# Side-chain edits in a minibinder for a PadR-family regulator

The site on this PadR-family transcriptional regulator from Pseudomonadota posed a mixed chemical problem: a binder had to cover hydrophobic helix faces and a proline-rich loop while accommodating the arginines and acidic residues around them. The starting design was a 68-residue minibinder with two helices. All structures and outcomes were computed, and none was tested experimentally.

Target: MHSHHVRGGDPFEQEGGRRRERVFPPGAIRLLALSILASQPCHGYEVIRAIGALVGGDYSPSPGTIYPTLALLEDMGLATASVLDDGRKQYRITPAGQQHLDAHAEDLERVRRRLAQERPARPPQLQRAIENFRAALRLRLEADRDAATLERVIAIIDRAAVDIGRA

Starting binder: PSRKERMLRYYQAKAARLFRSAISILREIARANKEEDESKVKMLIEELLDTVTNIFDTVYMIVKTKAM

A model of the two together, with the target as the first chain:
């Protein structure tokens, strides 16, 4: 059984005053990785980042966790890898991988629900603000992805980072 | 360092990572859009929305921790 660096819950609630990272079961990480490959062929770093985003951003799984997981998916025939012209390896789900994912759809949903339940509760006003911002951003980027729009969004995010750091 | 200081350090580092990731994703959206890869654009938009959600949650934790 290999170690997973993905953490859930409050990292500061630890027995004996030391933090404990929650270890994801190997089956959960395999299903999450496979589900990401089902949407789009990915490099390994894209899988790492996507899983980190799904699990709340407390911690992304390490390359030492994800690359052996991707190798296992290849060994099982659930994914394939190719080396692109830039020398980077890209992974792609296979038909067997899609069948495996479909056969474990309830397990995947159980993993996703558990991750959602482990998030800290939000005040209702924060929940509404998040929903409104997500909707606005989705609509804007679905409608217009020209360079000027993307730079304005980047500038907004950069300004927010500065302002939050000063709060 | 106190528990409060350790918590602030943790959440501030997390926020910095999440902001850098959001910017990286936006630049990947620009590249995927230029390549007319609509399925990748759609996937990247969803990843961006998750990342922004995590940013808001992290900012909330910073504010809460400062109020301790």
């Amino acid at each position: 059984m290999h170690s997973h660096h993905v953490r859930g819950g409050d990292p500061f609630e630890q027995e004996g005053g030391r933090r404990r990272e929650r270890v994801f079961p190997p089956g959960a990480i395999r299903l999450l990785a496979l589900s990401i490959l089902a949407s789009q062929p990915c490099h390994g770093y894209e899988v790492i980042r996507a899983i980190g985003a799904l699990v709340g951003g407390d911690y992304s799984p390490s390359p030492g966790t994800i690359y052996p997981t991707l190798a296992l998916l290849e060994d099982m025939g659930l994914a394939t890898a190719s080396v692109l012209d830039d020398g980077r390896k890209q992974y792609r789900i296979t038909p067997a991988g899609q069948q495996h994912l479909d056969a474990h759809a309830e397990d995947l949903e159980r993993v996703r629900r558990r991750l959602a339940q482990e998030r800290p509760a939000r005040p209702p006003q924060l929940q509404r603000a998040i929903e409104n911002f997500r909707a606005a951003l989705r609509l804007r980027l679905e409608a217009d992805r020209d360079a000027a729009t993307l730079e304005r969004v980047i500038a907004i995010i950069d300004r927010a980072a500065v302002d939050i750091g000063r709060a | 360092p106190s528990r409060k200081e350790r918590m602030l350090r943790y959440y501030q580092a997390k926020a910095a990572r999440l902001f850098r990731s959001a910017i990286s994703i936006l630049r990947e959206i620009a590249r995927a859009n230029k390549e007319e890869d609509e399925s990748k654009v759609k996937m990247l938009i969803e990843e961006l929305l998750d990342t922004v959600t995590n940013i808001f949650d992290t900012v909330y934790m910073i504010v809460k921790t400062k109020a301790m």

Each mutant was made from, and compared with, the parent, meaning the best design so far. Edits were discarded unless noted. Edited residues belong to the binder, and their contact partners to the target.

## 1. Ala30Gly/Tyr60Leu

Ala30, in the first helix, grazed Leu150, while Tyr60, in the second, lay against Pro123 and Leu126. The mutant outperformed the start in silico and became the parent. Gly30 remained marginal, but Leu60 added Pro120 and Arg122, and the binder's Asp57 also reached Pro120. Branched leucine may have fitted this loop better than a flat ring, although the edits were not separated.

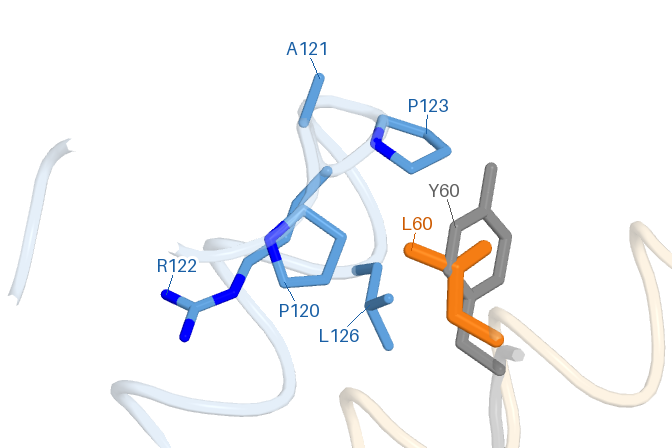
Tyr60Leu beside target residues Pro120 to Pro123 and Leu126, with the old side chain gray, the new one orange and the target blue. Dashes in these pictures mark polar contacts in a single prediction; the description keeps to bonds found in a majority of the models.

## 2. Lys40Leu/Leu60Tyr

Lys40 formed a salt bridge with the target's Glu46, and Leu60 rested on the Pro120–Pro123 loop and Leu126. Predicted binding was reduced. Leu40 could not keep the charge pair, and Tyr60 gave up Pro120 and Arg122. Either loss could have been responsible.

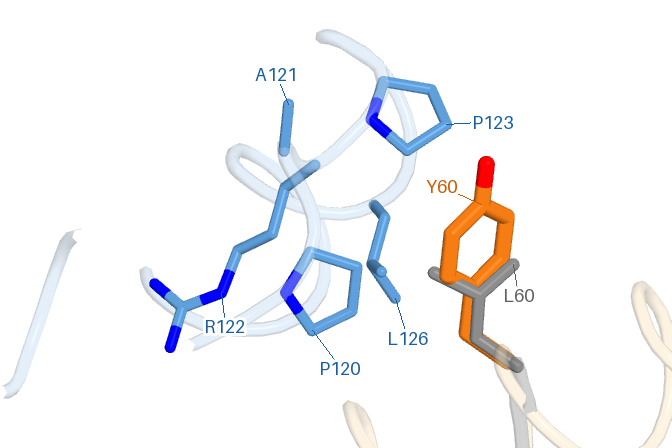
Leu60Tyr with target residues Pro120 to Pro123 and Leu126.

## 3. Glu38Arg/Glu46Asp

The binder's Glu38 and Glu46, both in the second helix, paired with Arg145 and Arg138, respectively. Predicted binding was unchanged. The shorter Asp46 still reached Arg138, whereas Arg38 found no lasting partner, suggesting that the Glu38 bridge was dispensable.

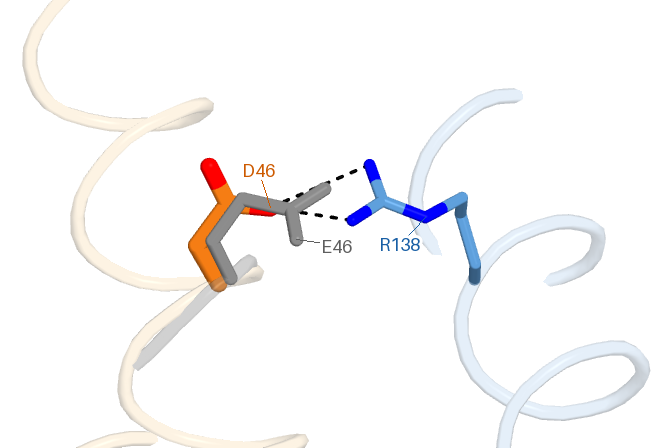
Glu46Asp with the target's Arg138.

## 4. Leu44Arg/Glu46Lys/Phe56His

Leu44 brushed Arg49, the binder's Glu46 paired with Arg138, and Phe56 sat on Leu126, Ile130 and Phe133. The mutant came out level in the prediction. Lys46 disengaged, and His56 kept Ile130 and Phe133. Arg44 bridged to the target's Glu46, perhaps offsetting the losses despite lying near the like-charged Arg49.

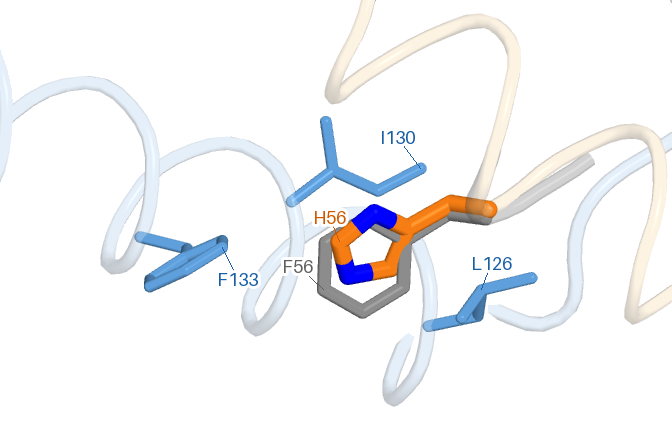
Phe56His with the target's Leu126, Ile130 and Phe133.

## 5. Asn33Thr/Asp57Phe

Asn33 hydrogen-bonded to Arg145, including its backbone, while Asp57 paired with Arg119 and Arg122 and touched Pro120. These edits were expected to hurt. Thr33 lost the backbone bond, and Phe57 lay against both arginines, Pro120 and Ile130. Its added nonpolar contact may not have repaid the lost salt bridges.

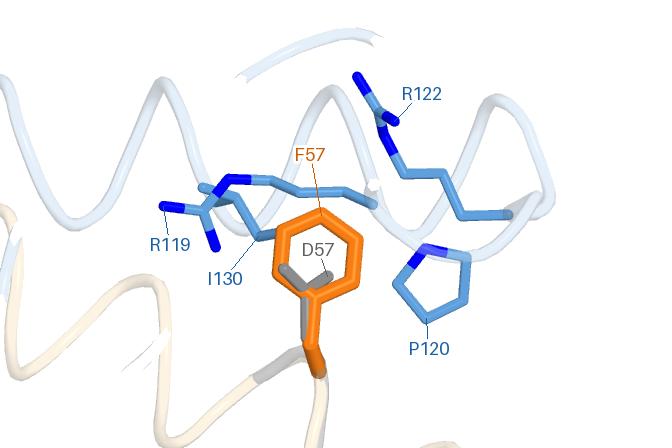
Asp57Phe with the target's Arg119, Pro120, Arg122 and Ile130.

## 6. Glu28Gln/Glu38Phe/Leu60Phe

Glu28 paired with Arg49, Glu38 paired with Arg145, and Leu60 covered the proline-rich loop. The mutant underperformed in silico. Gln28 kept only a hydrogen bond, Phe38 scarcely reached Arg145, and Phe60, like tyrosine, lost Pro120 and Arg122. Since losing Glu38 had been tolerated earlier, positions 28 and 60 were the likelier causes.

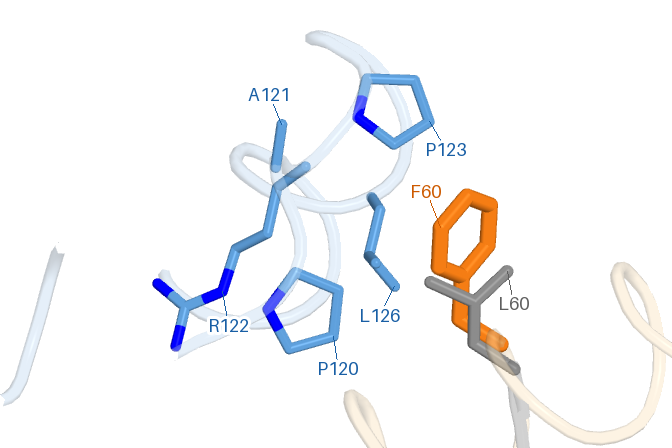
Leu60Phe with target residues Pro120 to Pro123 and Leu126.

## 7. Asn33Ser/Leu44Glu

Asn33 held Arg145 through hydrogen bonds, and Leu44 sat at the edge of Arg49. The pair was expected to reduce affinity. Glu44 formed no salt bridge with Arg49. Ser33, like threonine, still bonded to Arg145 but missed its backbone, possibly because it was too short.

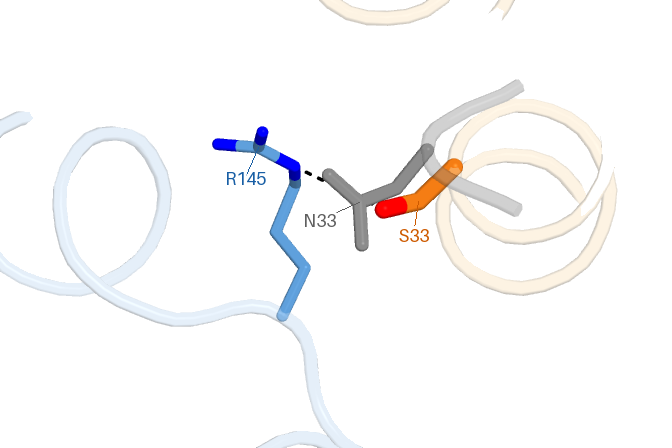
Asn33Ser with the target's Arg145.

## 8. Tyr11Trp/Glu28Tyr/Gly30Asn

Along the first helix, Tyr11 hydrogen-bonded to Asp10, Glu28 paired with Arg49, and Gly30 lay near Leu150. The mutant fell far behind in the prediction. Trp11 moved to Phe12, Tyr28 lost steady contact, and Asn30 pressed against Leu150. The binder shifted, taking its Phe19 off Ala160, Ala161 and Ile164. Added bulk may have unseated the helix, but no single edit could be blamed.

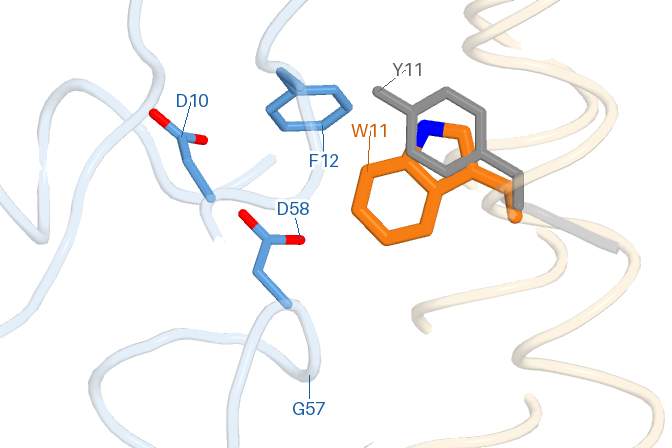
Tyr11Trp with the target's Asp10, Phe12, Gly57 and Asp58.

## 9. Lys14Tyr/Leu26Trp

Lys14 bridged to Asp58 and bonded to the Gly56 backbone, while Leu26 rested on Val153 and Ile154. Predicted binding was sharply reduced. The binder could not be placed reliably, so its new contacts were unknown. Tyrosine removed a complementary charge, and tryptophan may have been too large for leucine's space.

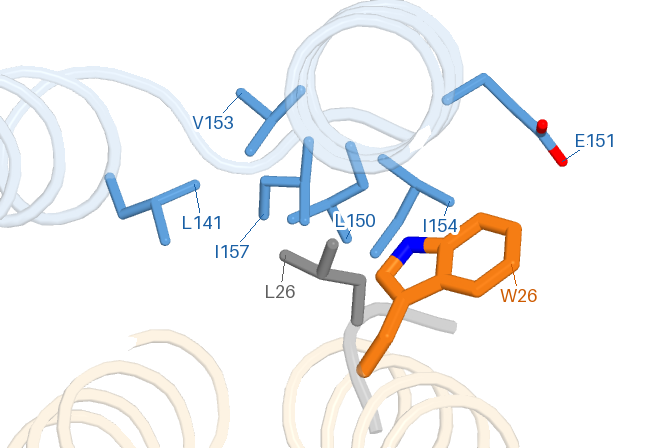
Leu26Trp with target residues including Leu141, Leu150, Val153 and Ile154.

## 10. Arg27Tyr/Asp50Asn

Arg27 skimmed Ile154, and Asp50 touched Ala53 and paired with Arg134. The edits were expected neither to help nor to hurt. Tyr27 settled against Ile154, while Asn50 kept Ala53 but lost the salt bridge. The effects may have cancelled, or both may have been small.

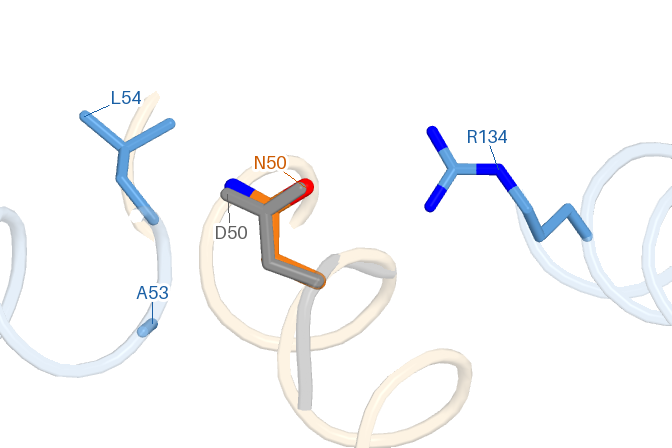
Asp50Asn with the target's Ala53, Leu54 and Arg134.

## 11. Asn33Asp/Ser39Asn

Asn33 bonded to Arg145, and the binder's Ser39 touched Gln40. Predicted affinity stayed about the same. Asn39 kept its contact, and Asp33 traded the hydrogen bonds for a salt bridge. That charge pair plausibly compensated for the lost backbone bond, as serine and threonine could not.

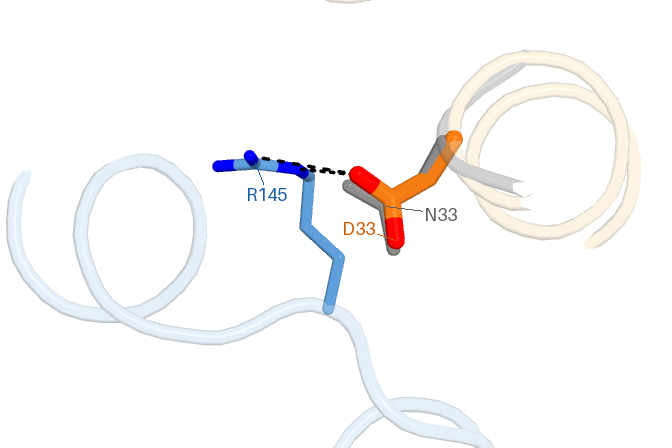
Asn33Asp with the target's Arg145.

## 12. Gly30Ala/Asp37Trp

Gly30 was just within reach of Leu150, and Asp37, in the loop between the helices, had no persistent partner. The mutant matched the parent in silico. Ala30 stayed peripheral, and Trp37 only grazed Gln40 and Gln90. The tolerated return to alanine suggested that Leu60 had supplied the first mutant's gain.

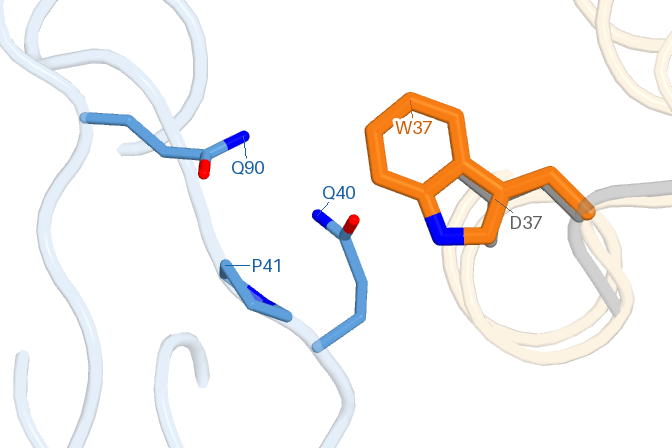
Asp37Trp with the target's Gln40, Pro41 and Gln90.

## 13. Leu26Trp/Met43Tyr

Leu26 contacted Val153 and Ile154, and Met43 contacted Gln40 and Cys42. This combination was expected to reduce affinity greatly. Trp26 left Val153 for Leu150 and Glu151, Tyr43 left Cys42 for the target's Ser39, and the binder's Leu48 lost Leu137. Both Trp26 mutants had fared very poorly, pointing to crowding there, although each carried another edit.

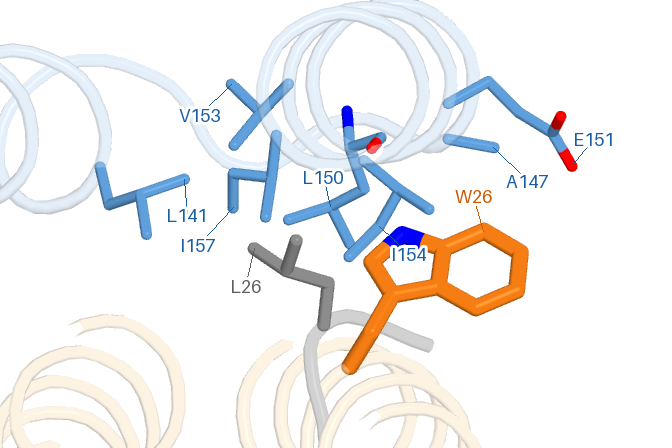
Leu26Trp with target residues including Leu150, Glu151, Val153 and Ile154.

## 14. Tyr10His/Val52Ala

Tyr10 lay on Pro11 and Phe12 and bonded to Asp58, while Val52 touched Phe133. The prediction showed no appreciable change. His10 lost Pro11 but kept the other partners, and Ala52 still met Phe133. The smaller side chains apparently preserved enough of each interaction.

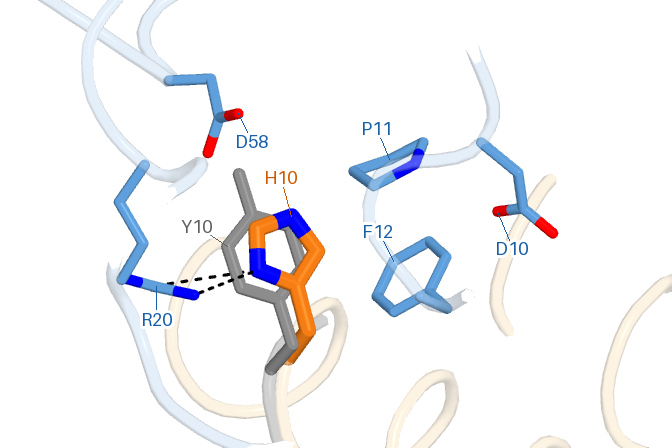
Tyr10His with target residues including Pro11, Phe12 and Asp58.

## 15. Leu44Met/Leu48Phe/Leu60Trp

Leu44 brushed Arg49, Leu48 rested on Leu137, and Leu60 occupied the proline-rich loop. The mutant came out behind in the prediction. Met44 stayed marginal, Phe48 added Leu141 and Ile157, and Trp60 bonded to the Ala121 backbone. Like the other aromatics, however, Trp60 lost Pro120 and Arg122, and the binder's Asp57 again left Pro120. This recurring loss may have outweighed the new contacts.

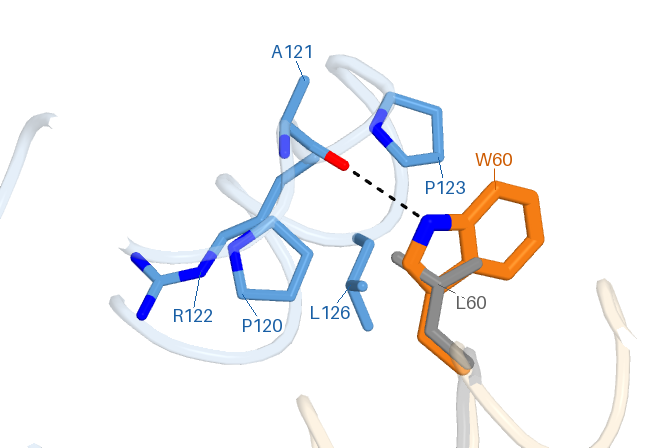
Leu60Trp with target residues Pro120 to Pro123 and Leu126.

## 16. Arg27Tyr/Ile45Arg/Asp50Asn

Arg27 skimmed Ile154, Ile45 lay against Leu141, and Asp50 paired with Arg134. Predicted binding was improved, and all three edits were kept. Tyr27 and Asn50 behaved as in mutant 10, where together they had been neutral, so the gain was attributable to Arg45 in this background. It lay along Arg138 and formed a salt bridge with Glu142, which probably outweighed repulsion from nearby Arg145.

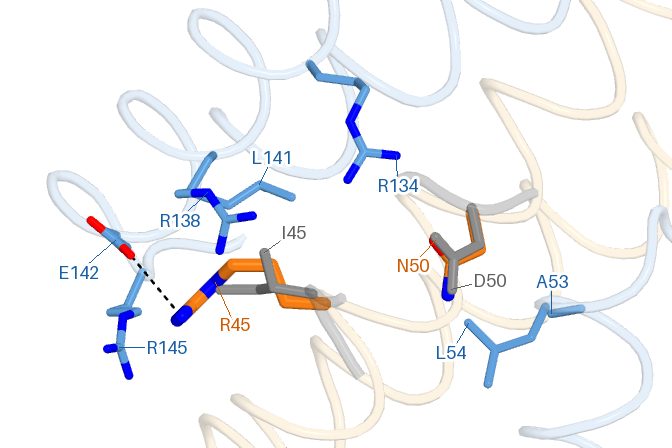
Ile45Arg and Asp50Asn with target residues including Ala53, Arg134, Arg138, Glu142 and Arg145.

## What the predictions favor for this target

Mutant 16 was the best design overall and far outperformed the start in silico. It carried Arg27Tyr/Ala30Gly/Ile45Arg/Asp50Asn/Tyr60Leu.

Final binder: PSRKERMLRYYQAKAARLFRSAISILYEIGRANKEEDESKVKMLREELLNTVTNIFDTVLMIVKTKAM

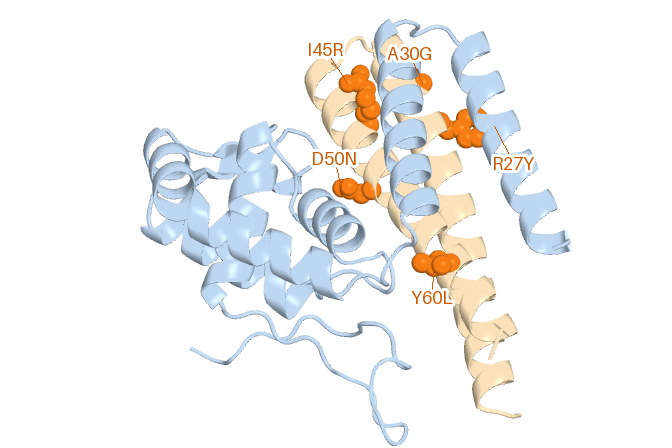
The final complex, with the target pale blue, the binder pale orange and side chains differing from the start as orange spheres.

In the modelled interface, the binder's Phe19, Ile23 and Leu26 covered the target helix from Val153 to Ile164, while its Leu48, Leu49, Val52 and Phe56 covered the face from Leu126 to Leu137. Of these, positions 52 and 56 tolerated smaller side chains, and positions 19, 23 and 49 were never edited.

The predictions most clearly favored leucine at binder position 60, against the proline-rich loop, and arginine at 45, opposite the target's Glu142. With less certainty, because edits came in groups, they favored asparagine or aspartate at 33 for Arg145, aspartate at 57 for Arg119 and Arg122, glutamate at 28 for Arg49, and lysine at 14 for Asp58. The binder's salt bridges at 38, 46 and 50 appeared replaceable.

The predictions argued for avoiding tryptophan at 26, aromatic rings at 60, short hydroxyl side chains at 33 and combined increases in bulk along the first helix. This target appeared to want moderately sized hydrophobic side chains that fitted its surface, bordered by well-placed complementary charges.